Client: The target is the bacterial transcriptional regulator MraZ.

Target sequence: MFRGKSIHSLDAKGRLSIPARFKEVLKSKYSEKLFVTNQVKCLVAYPYEEWRKIEERFLGHPLPPPKIQQFQRYFVASAVECKLDSHGRILIPATLRDEVEIEKEVVLLGMLDHFEIWSRDKLEQELKIVKEQFDEYSSFVSDNTK

Starting minibinder: SGMTEPEILQLIADWLDVLEEYIRRLRRQLADGDADPRDIRRTGATIEEFLWVLDLAVPQVEPSMSRGTRERWRRLRAEAGRALRAARRRLAQ

Predicted complex (target, then binder):
Amino acid sequence: MFRGKSIHSLDAKGRLSIPARFKEVLKSKYSEKLFVTNQVKCLVAYPYEEWRKIEERFLGHPLPPPKIQQFQRYFVASAVECKLDSHGRILIPATLRDEVEIEKEVVLLGMLDHFEIWSRDKLEQELKIVKEQFDEYSSFVSDNTK
Amino acid sequence: SGMTEPEILQLIADWLDVLEEYIRRLRRQLADGDADPRDIRRTGATIEEFLWVLDLAVPQVEPSMSRGTRERWRRLRAEAGRALRAARRRLAQ
């Protein structure tokens, strides 16, 4: 599973070196193909096999409600296949980087069956907000993880 | 081409309204001993669809969600889970 945090710099072309721990998960459990799409504040990278489950779920309903279709277009249609090159790097398209304000420094966060790619500055801003709201979150986190 | 944070927050609010309506519908069907099992399956499948999409969308905006909306999501998620388990037990008979 993808776990932990690592800090990287993109190269001049927008290539991201995948940490060895994440490459091992891809080799041992998945293909070495990733699908990258945007969320509001970060990018997410799914192994092909996990991304296929998401696609099949959306395709299994021939006419989902219009508001689910709107989210489908946002989440699925923005996804780009990113293959690992011979040096274990992926090219993140400039359009995806611009959507989440990624320039050079990124943080990768393992999320078990996928991982997130954050601008370092944006993640620091988000962690600041979460810390300020910690009392509000404590009862929700301690009650359940389901 | 992307969606803004306020747009995703509005979708979540709308989806929670729909989810709440379908939970109430499933409860009515389960209370009716004569309810058509096909209707129960169909209502349950719709609930599962909204739960799945909410699980994808909520983390994207959770720090910006109001406390009331976060509490509503937690409550409705638990209510949906209970109703779906009851539906599964009913359909297994």

Consultant: Every structure and outcome here is a computer prediction, and nothing is measured in a lab.

Client: What does p.Leu11Glu do in the binder's first helix?

Consultant: The starting design has no reliable placement on MraZ, so Leu11 has no contacts to describe. The mutation is predicted to be damaging. The variant cannot be placed reliably either, which leaves the result unexplained, and the start remains the baseline.

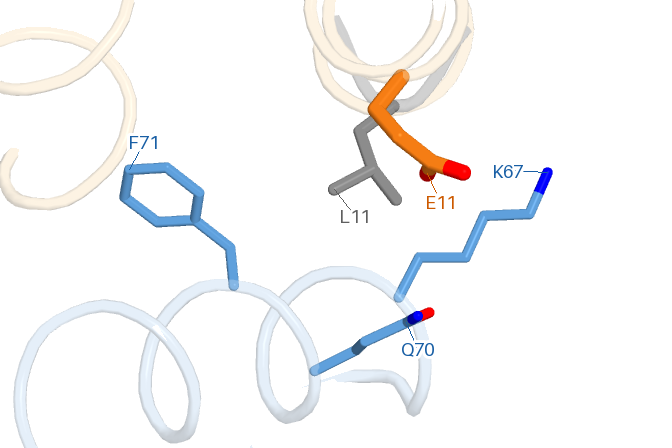
Binder mutation p.Leu11Glu, with the old side chain gray, the new one orange and target Lys67, Gln70 and Phe71 blue. Throughout, dashed lines are the polar contacts of just the one model drawn; the discussion ignores those that don't recur across predictions.

Client: And p.Ile8Met, in the same helix?

Consultant: Ile8 likewise has no trustworthy contacts. Predicted binding is improved, and this becomes the baseline. Met8 rests against target Val40, Phe71 and Tyr74, so its longer, flexible side chain probably fits that hydrophobic patch better.

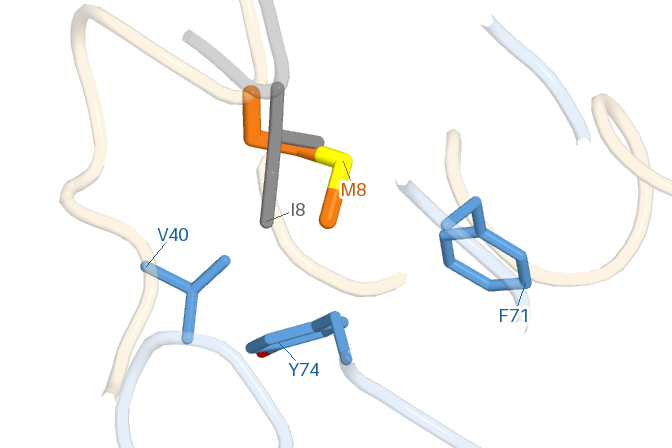
Mutation p.Ile8Met with target Val40, Phe71 and Tyr74.

Client: What about p.Ser1Lys, at the binder's N-terminus?

Consultant: Ser1 lies in a loop and only grazes target Glu99. Predicted binding is unchanged, so serine stays. Lysine also just brushes Glu99, suggesting that opposite charges gain little without a steady pairing.

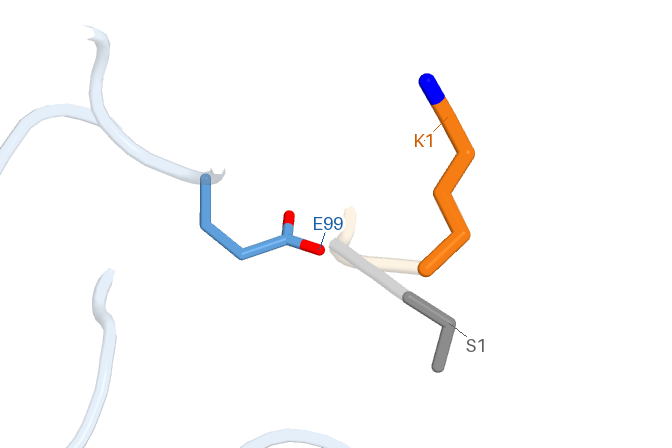
Mutation p.Ser1Lys beside target Glu99.

Client: How does p.Met3Lys + p.Trp52Asp fare?

Consultant: Met3, in the opening loop, lies against target Tyr74, while Trp52, in the second helix, covers target Ile54, Arg57 and Phe58. Predicted affinity decreases sharply, and the pair is dropped. The binder no longer has a reliable placement. Putting charges at two hydrophobic contacts is the likely cause, though their effects cannot be separated.

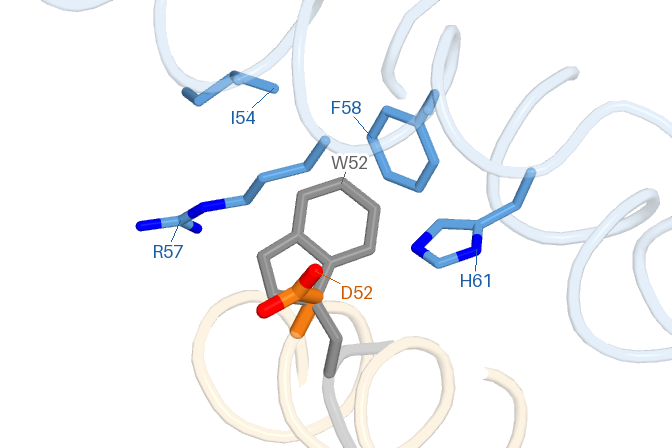
Mutation p.Trp52Asp with target Ile54, Arg57, Phe58 and His61.

Client: Back at the terminus, what does p.Ser1Tyr do?

Consultant: Ser1 has only its faint contact with target Glu99. Tyrosine is predicted to be tolerated, and is not kept. It skims target Asn38, Arg73, Tyr74, Ser78 and Glu99, apparently without settling against any of them.

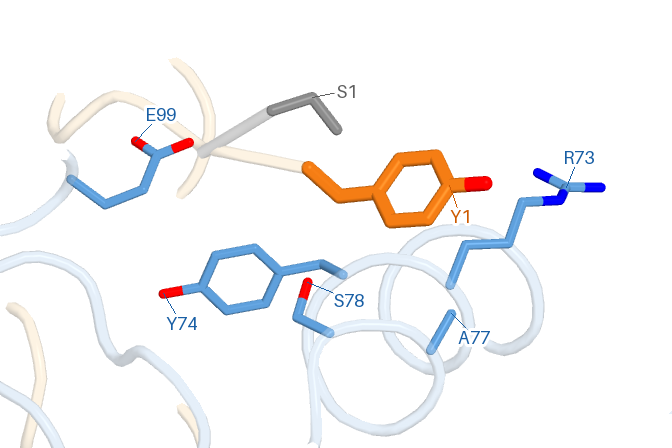
Mutation p.Ser1Tyr with target Arg73, Tyr74, Ala77, Ser78 and Glu99.

Client: And p.Phe50Ile, in the second helix?

Consultant: Phe50 contacts target Pro65 and Ile68. Predicted binding is unchanged, and the baseline stands. Ile50 keeps Ile68, while binder Val18, Tyr22 and Thr46 take over Pro65. Binder Met8, Leu11 and Glu49 lose target Phe71, Lys67 and Ile68, respectively, so gains and losses may cancel.

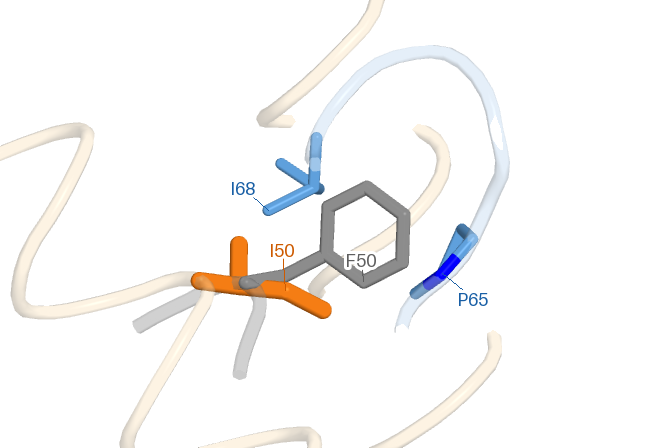
Mutation p.Phe50Ile with target Pro65 and Ile68.

Client: What happens with p.Trp52Phe?

Consultant: Trp52 sits on Ile54, Arg57 and Phe58 of a target helix. Predicted affinity increases, and Phe52 joins the baseline. It keeps those partners, while binder Val53 now reaches target Phe58 and binder Leu56 reaches target Phe58 and Phe75. The smaller ring may let the second helix sit closer.

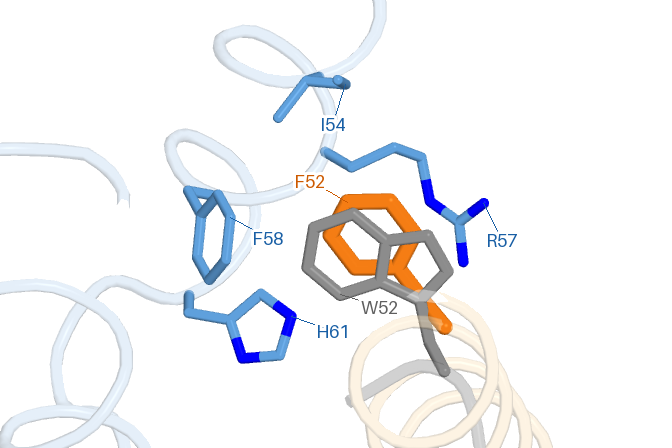
Mutation p.Trp52Phe with target Ile54, Arg57, Phe58 and His61.

Client: What about p.Asp14Leu, in the first helix?

Consultant: Asp14 forms a salt bridge with target Lys67. Predicted binding is reduced, so aspartate stays. Leucine still touches Lys67 but cannot pair with its charge, and binder Leu11 loses target Phe71. Nonpolar contact seems a poor substitute for this salt bridge.

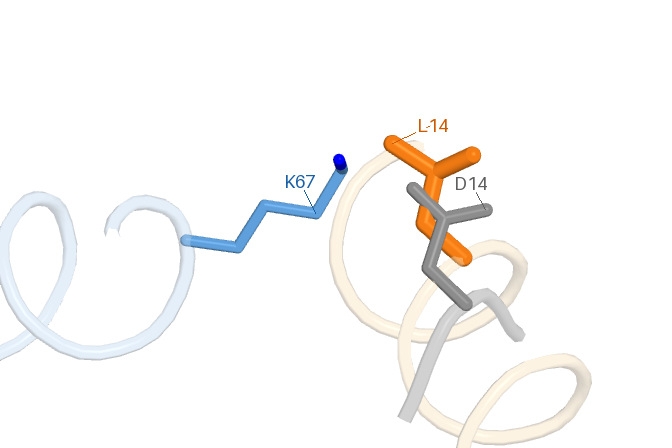
Mutation p.Asp14Leu beside target Lys67.

Client: How does p.Leu11Val compare with the baseline?

Consultant: Leu11 now lies against target Lys67 and Phe71. The mutation is predicted to be damaging and is set aside. Valine only grazes target Lys67 and Gln70. Although hydrophobic, it is probably too short to reach the aromatic ring.

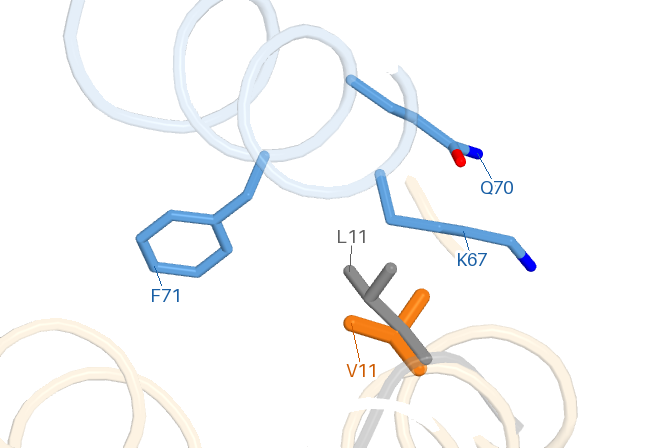
Mutation p.Leu11Val with target Lys67, Gln70 and Phe71.

Client: What does p.Glu49Leu + p.Phe50Ile do in the second helix?

Consultant: Glu49 touches and hydrogen-bonds to target His61, and Phe50 rests on target Ile68. The pair is predicted to be advantageous, and both are carried forward. Leu49 nestles among target Arg57, Phe58, His61, Pro64 and Ile68, while Ile50 keeps Ile68. The first helix adjusts too: binder Glu5, Trp15 and Val18 gain contacts as Met8 and Leu11 lose some. Since p.Phe50Ile alone is neutral on an earlier baseline, leucine's broader hydrophobic packing is the likelier cause, though the two may cooperate.

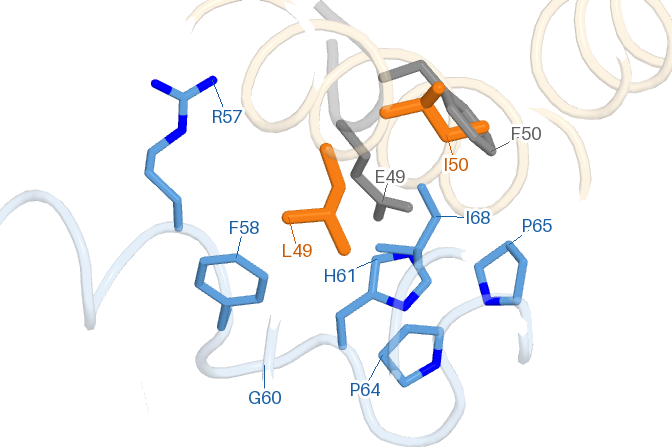
Mutations p.Glu49Leu + p.Phe50Ile with target Arg57, Phe58, His61, Pro64, Pro65 and Ile68.

Client: And p.Arg67Glu, in the binder's third helix?

Consultant: Binder Arg67 has no lasting contact with MraZ. The charge reversal is predicted to be tolerated, and the baseline holds. Glutamate finds no steady partner either, presumably because the position lies outside the interface.

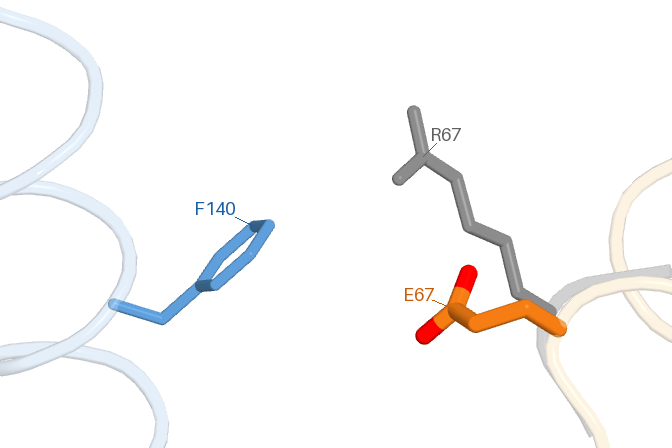
Binder mutation p.Arg67Glu with target Phe140.

Client: What about p.Leu56Met?

Consultant: Leu56, in the second helix, leans on target Phe71 and Phe75. Predicted binding is unchanged, so leucine remains. Methionine meets the same rings, and these similarly sized nonpolar side chains appear interchangeable here.

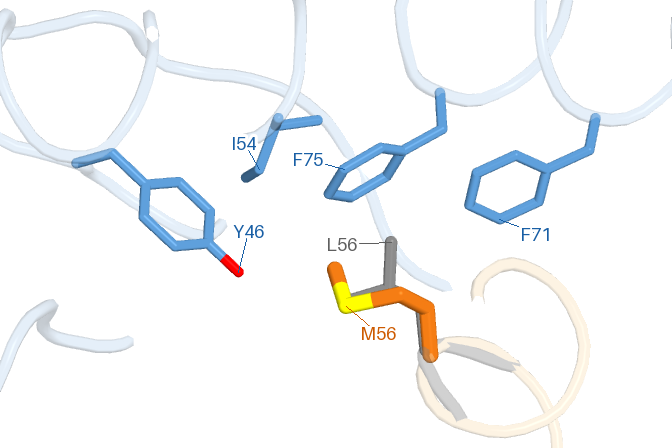
Mutation p.Leu56Met with target Tyr46, Ile54, Phe71 and Phe75.

Client: How does p.Asp14Trp + p.Gln60Leu turn out?

Consultant: Asp14 lies against target Lys67 in its salt bridge. Gln60, in the second helix, touches target loop residues Gln39 and Val40 and hydrogen-bonds to the Val40 backbone. Predicted binding is greatly reduced, and neither mutation is kept. Both new side chains touch the same partners but lose the polar bonds. Binder Gly2, Glu5 and Val18 also let go of target Glu99, Lys41 and Lys67, respectively. The missing bonds probably matter, but this variant does not isolate either mutation.

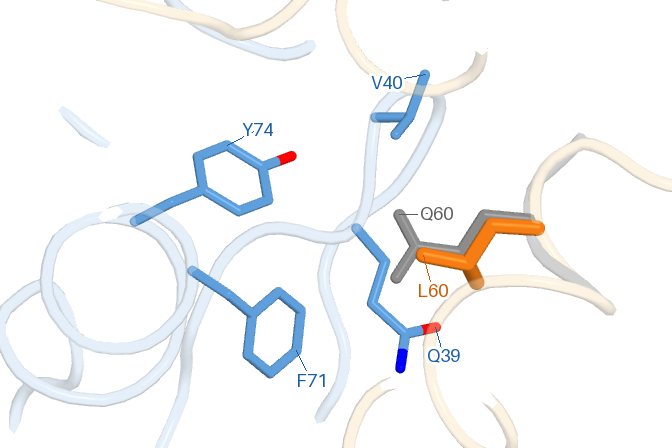
Mutation p.Gln60Leu with target Gln39, Val40, Phe71 and Tyr74.

Client: What does p.Trp15Ile do in the first helix?

Consultant: Trp15 contacts target Lys67, Ile68 and Phe71, and hydrogen-bonds to the Lys67 backbone. Predicted affinity increases greatly, making this the baseline. Ile15 keeps Lys67 and Ile68 without that bond. Binder Met8 regains target Phe71, and binder Leu11 regains Lys67 and Phe71, although binder Glu5 and Phe52 lose packing against target Lys41 and Phe58, respectively. The bulky tryptophan may hold its neighbors off the target, costing more than its hydrogen bond provides.

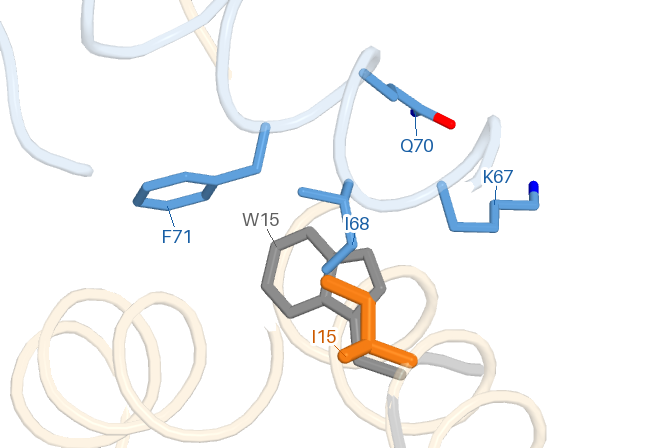
Mutation p.Trp15Ile with target Lys67, Ile68, Gln70 and Phe71.

Client: And p.Ile15Val at that same position?

Consultant: Ile15 touches target Lys67 and Ile68. Valine is predicted to be tolerated, and isoleucine stays. Val15 retains only Ile68, which suggests that a compact hydrophobic contact there is enough.

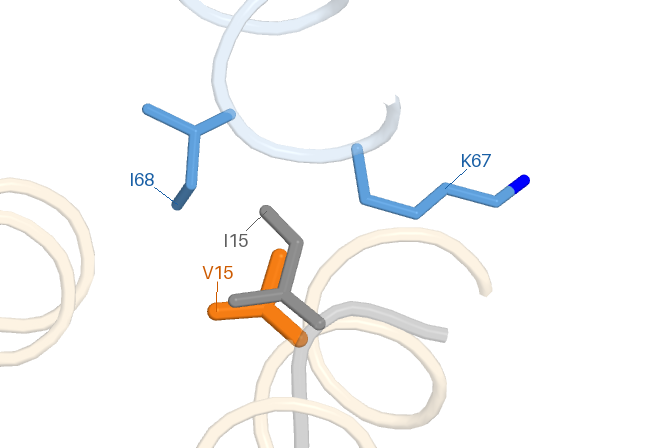
Mutation p.Ile15Val with target Lys67 and Ile68.

Client: What about p.Leu11Phe + p.Ile15Lys?

Consultant: Leu11 rests on target Lys67, Gln70 and Phe71, and Ile15 on target Lys67 and Ile68. The pair is predicted to be severely damaging and is dropped. Phe11 loses Gln70, while Lys15 trades its packing for a hydrogen bond to the backbone of target Pro66. Binder Phe52 regains target Phe58, but binder Asp14 and Val18 lose packing against target Lys67, and binder Tyr22 leaves target Pro65. Added bulk, a positive charge near Lys67, or both may displace the first helix.

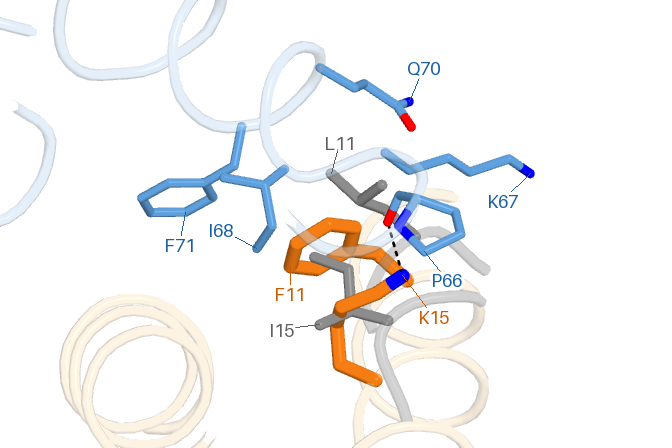
Mutations p.Leu11Phe + p.Ile15Lys with target Pro66, Lys67, Ile68, Gln70 and Phe71.

Client: How does p.Thr46Val fare?

Consultant: Thr46, in the second helix, sits against target loop residue Pro65. Predicted binding is unchanged, and threonine is retained. Valine has a similar shape and makes the same contact, so the hydroxyl seems unimportant.

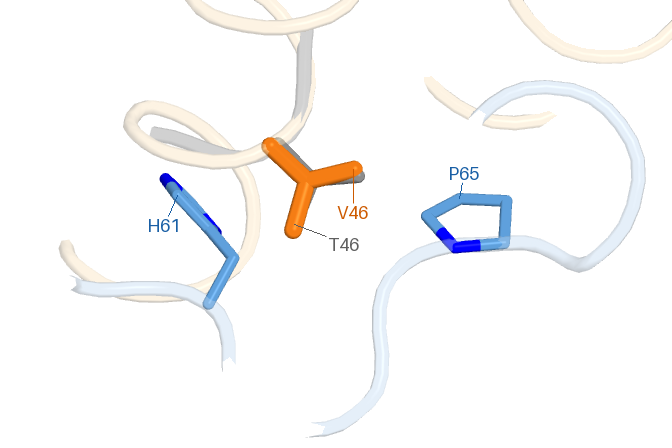
Mutation p.Thr46Val with target His61 and Pro65.

Client: Which design ranks highest overall?

Consultant: The one carrying p.Ile8Met + p.Trp15Ile + p.Glu49Leu + p.Phe50Ile + p.Trp52Phe. Its predicted binding is greatly improved over the start, and its interface is modelled with confidence.

Its sequence: SGMTEPEMLQLIADILDVLEEYIRRLRRQLADGDADPRDIRRTGATIELILFVLDLAVPQVEPSMSRGTRERWRRLRAEAGRALRAARRRLAQ

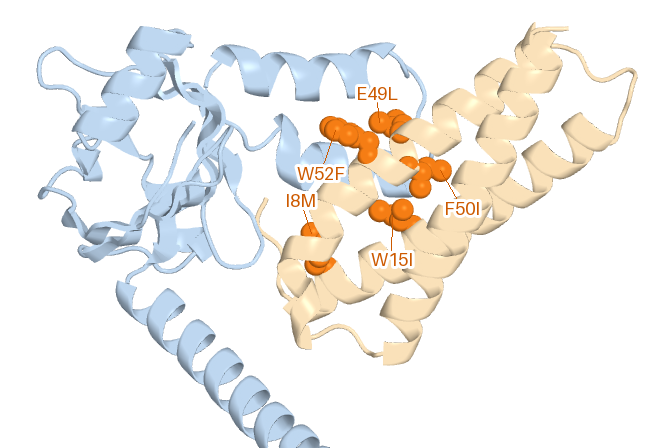
The final complex, with MraZ pale blue, the binder pale orange and side chains that differ from the start as orange spheres.

Client: So what does MraZ want from a binder?

Consultant: The predictions favor two helices presenting moderately sized hydrophobic side chains. On the first, binder Met8 reaches target Val40, Phe71 and Tyr74, binder Leu11 spans target Lys67 and Phe71, and isoleucine or valine at position 15 meets target Ile68. On the second, binder Leu49, Ile50 and Val53 cover the area around target Phe58 and Ile68, and binder Phe52 lies on target Ile54 and Arg57. Leucine or methionine at position 56 suits target Phe71 and Phe75.

They also favor keeping polar partners beside that core: binder Asp14 for target Lys67 and, less certainly, binder Gln60 for the target's Val40 backbone. Binder positions 1, 46 and 67 accept the substitutions tried. The predictions argue against tryptophan at 15 or 52, valine or glutamate at 11, and trading the salt bridge for nonpolar contact. Charges at 3, 15 and 52 also look risky, though that evidence comes only from paired mutations.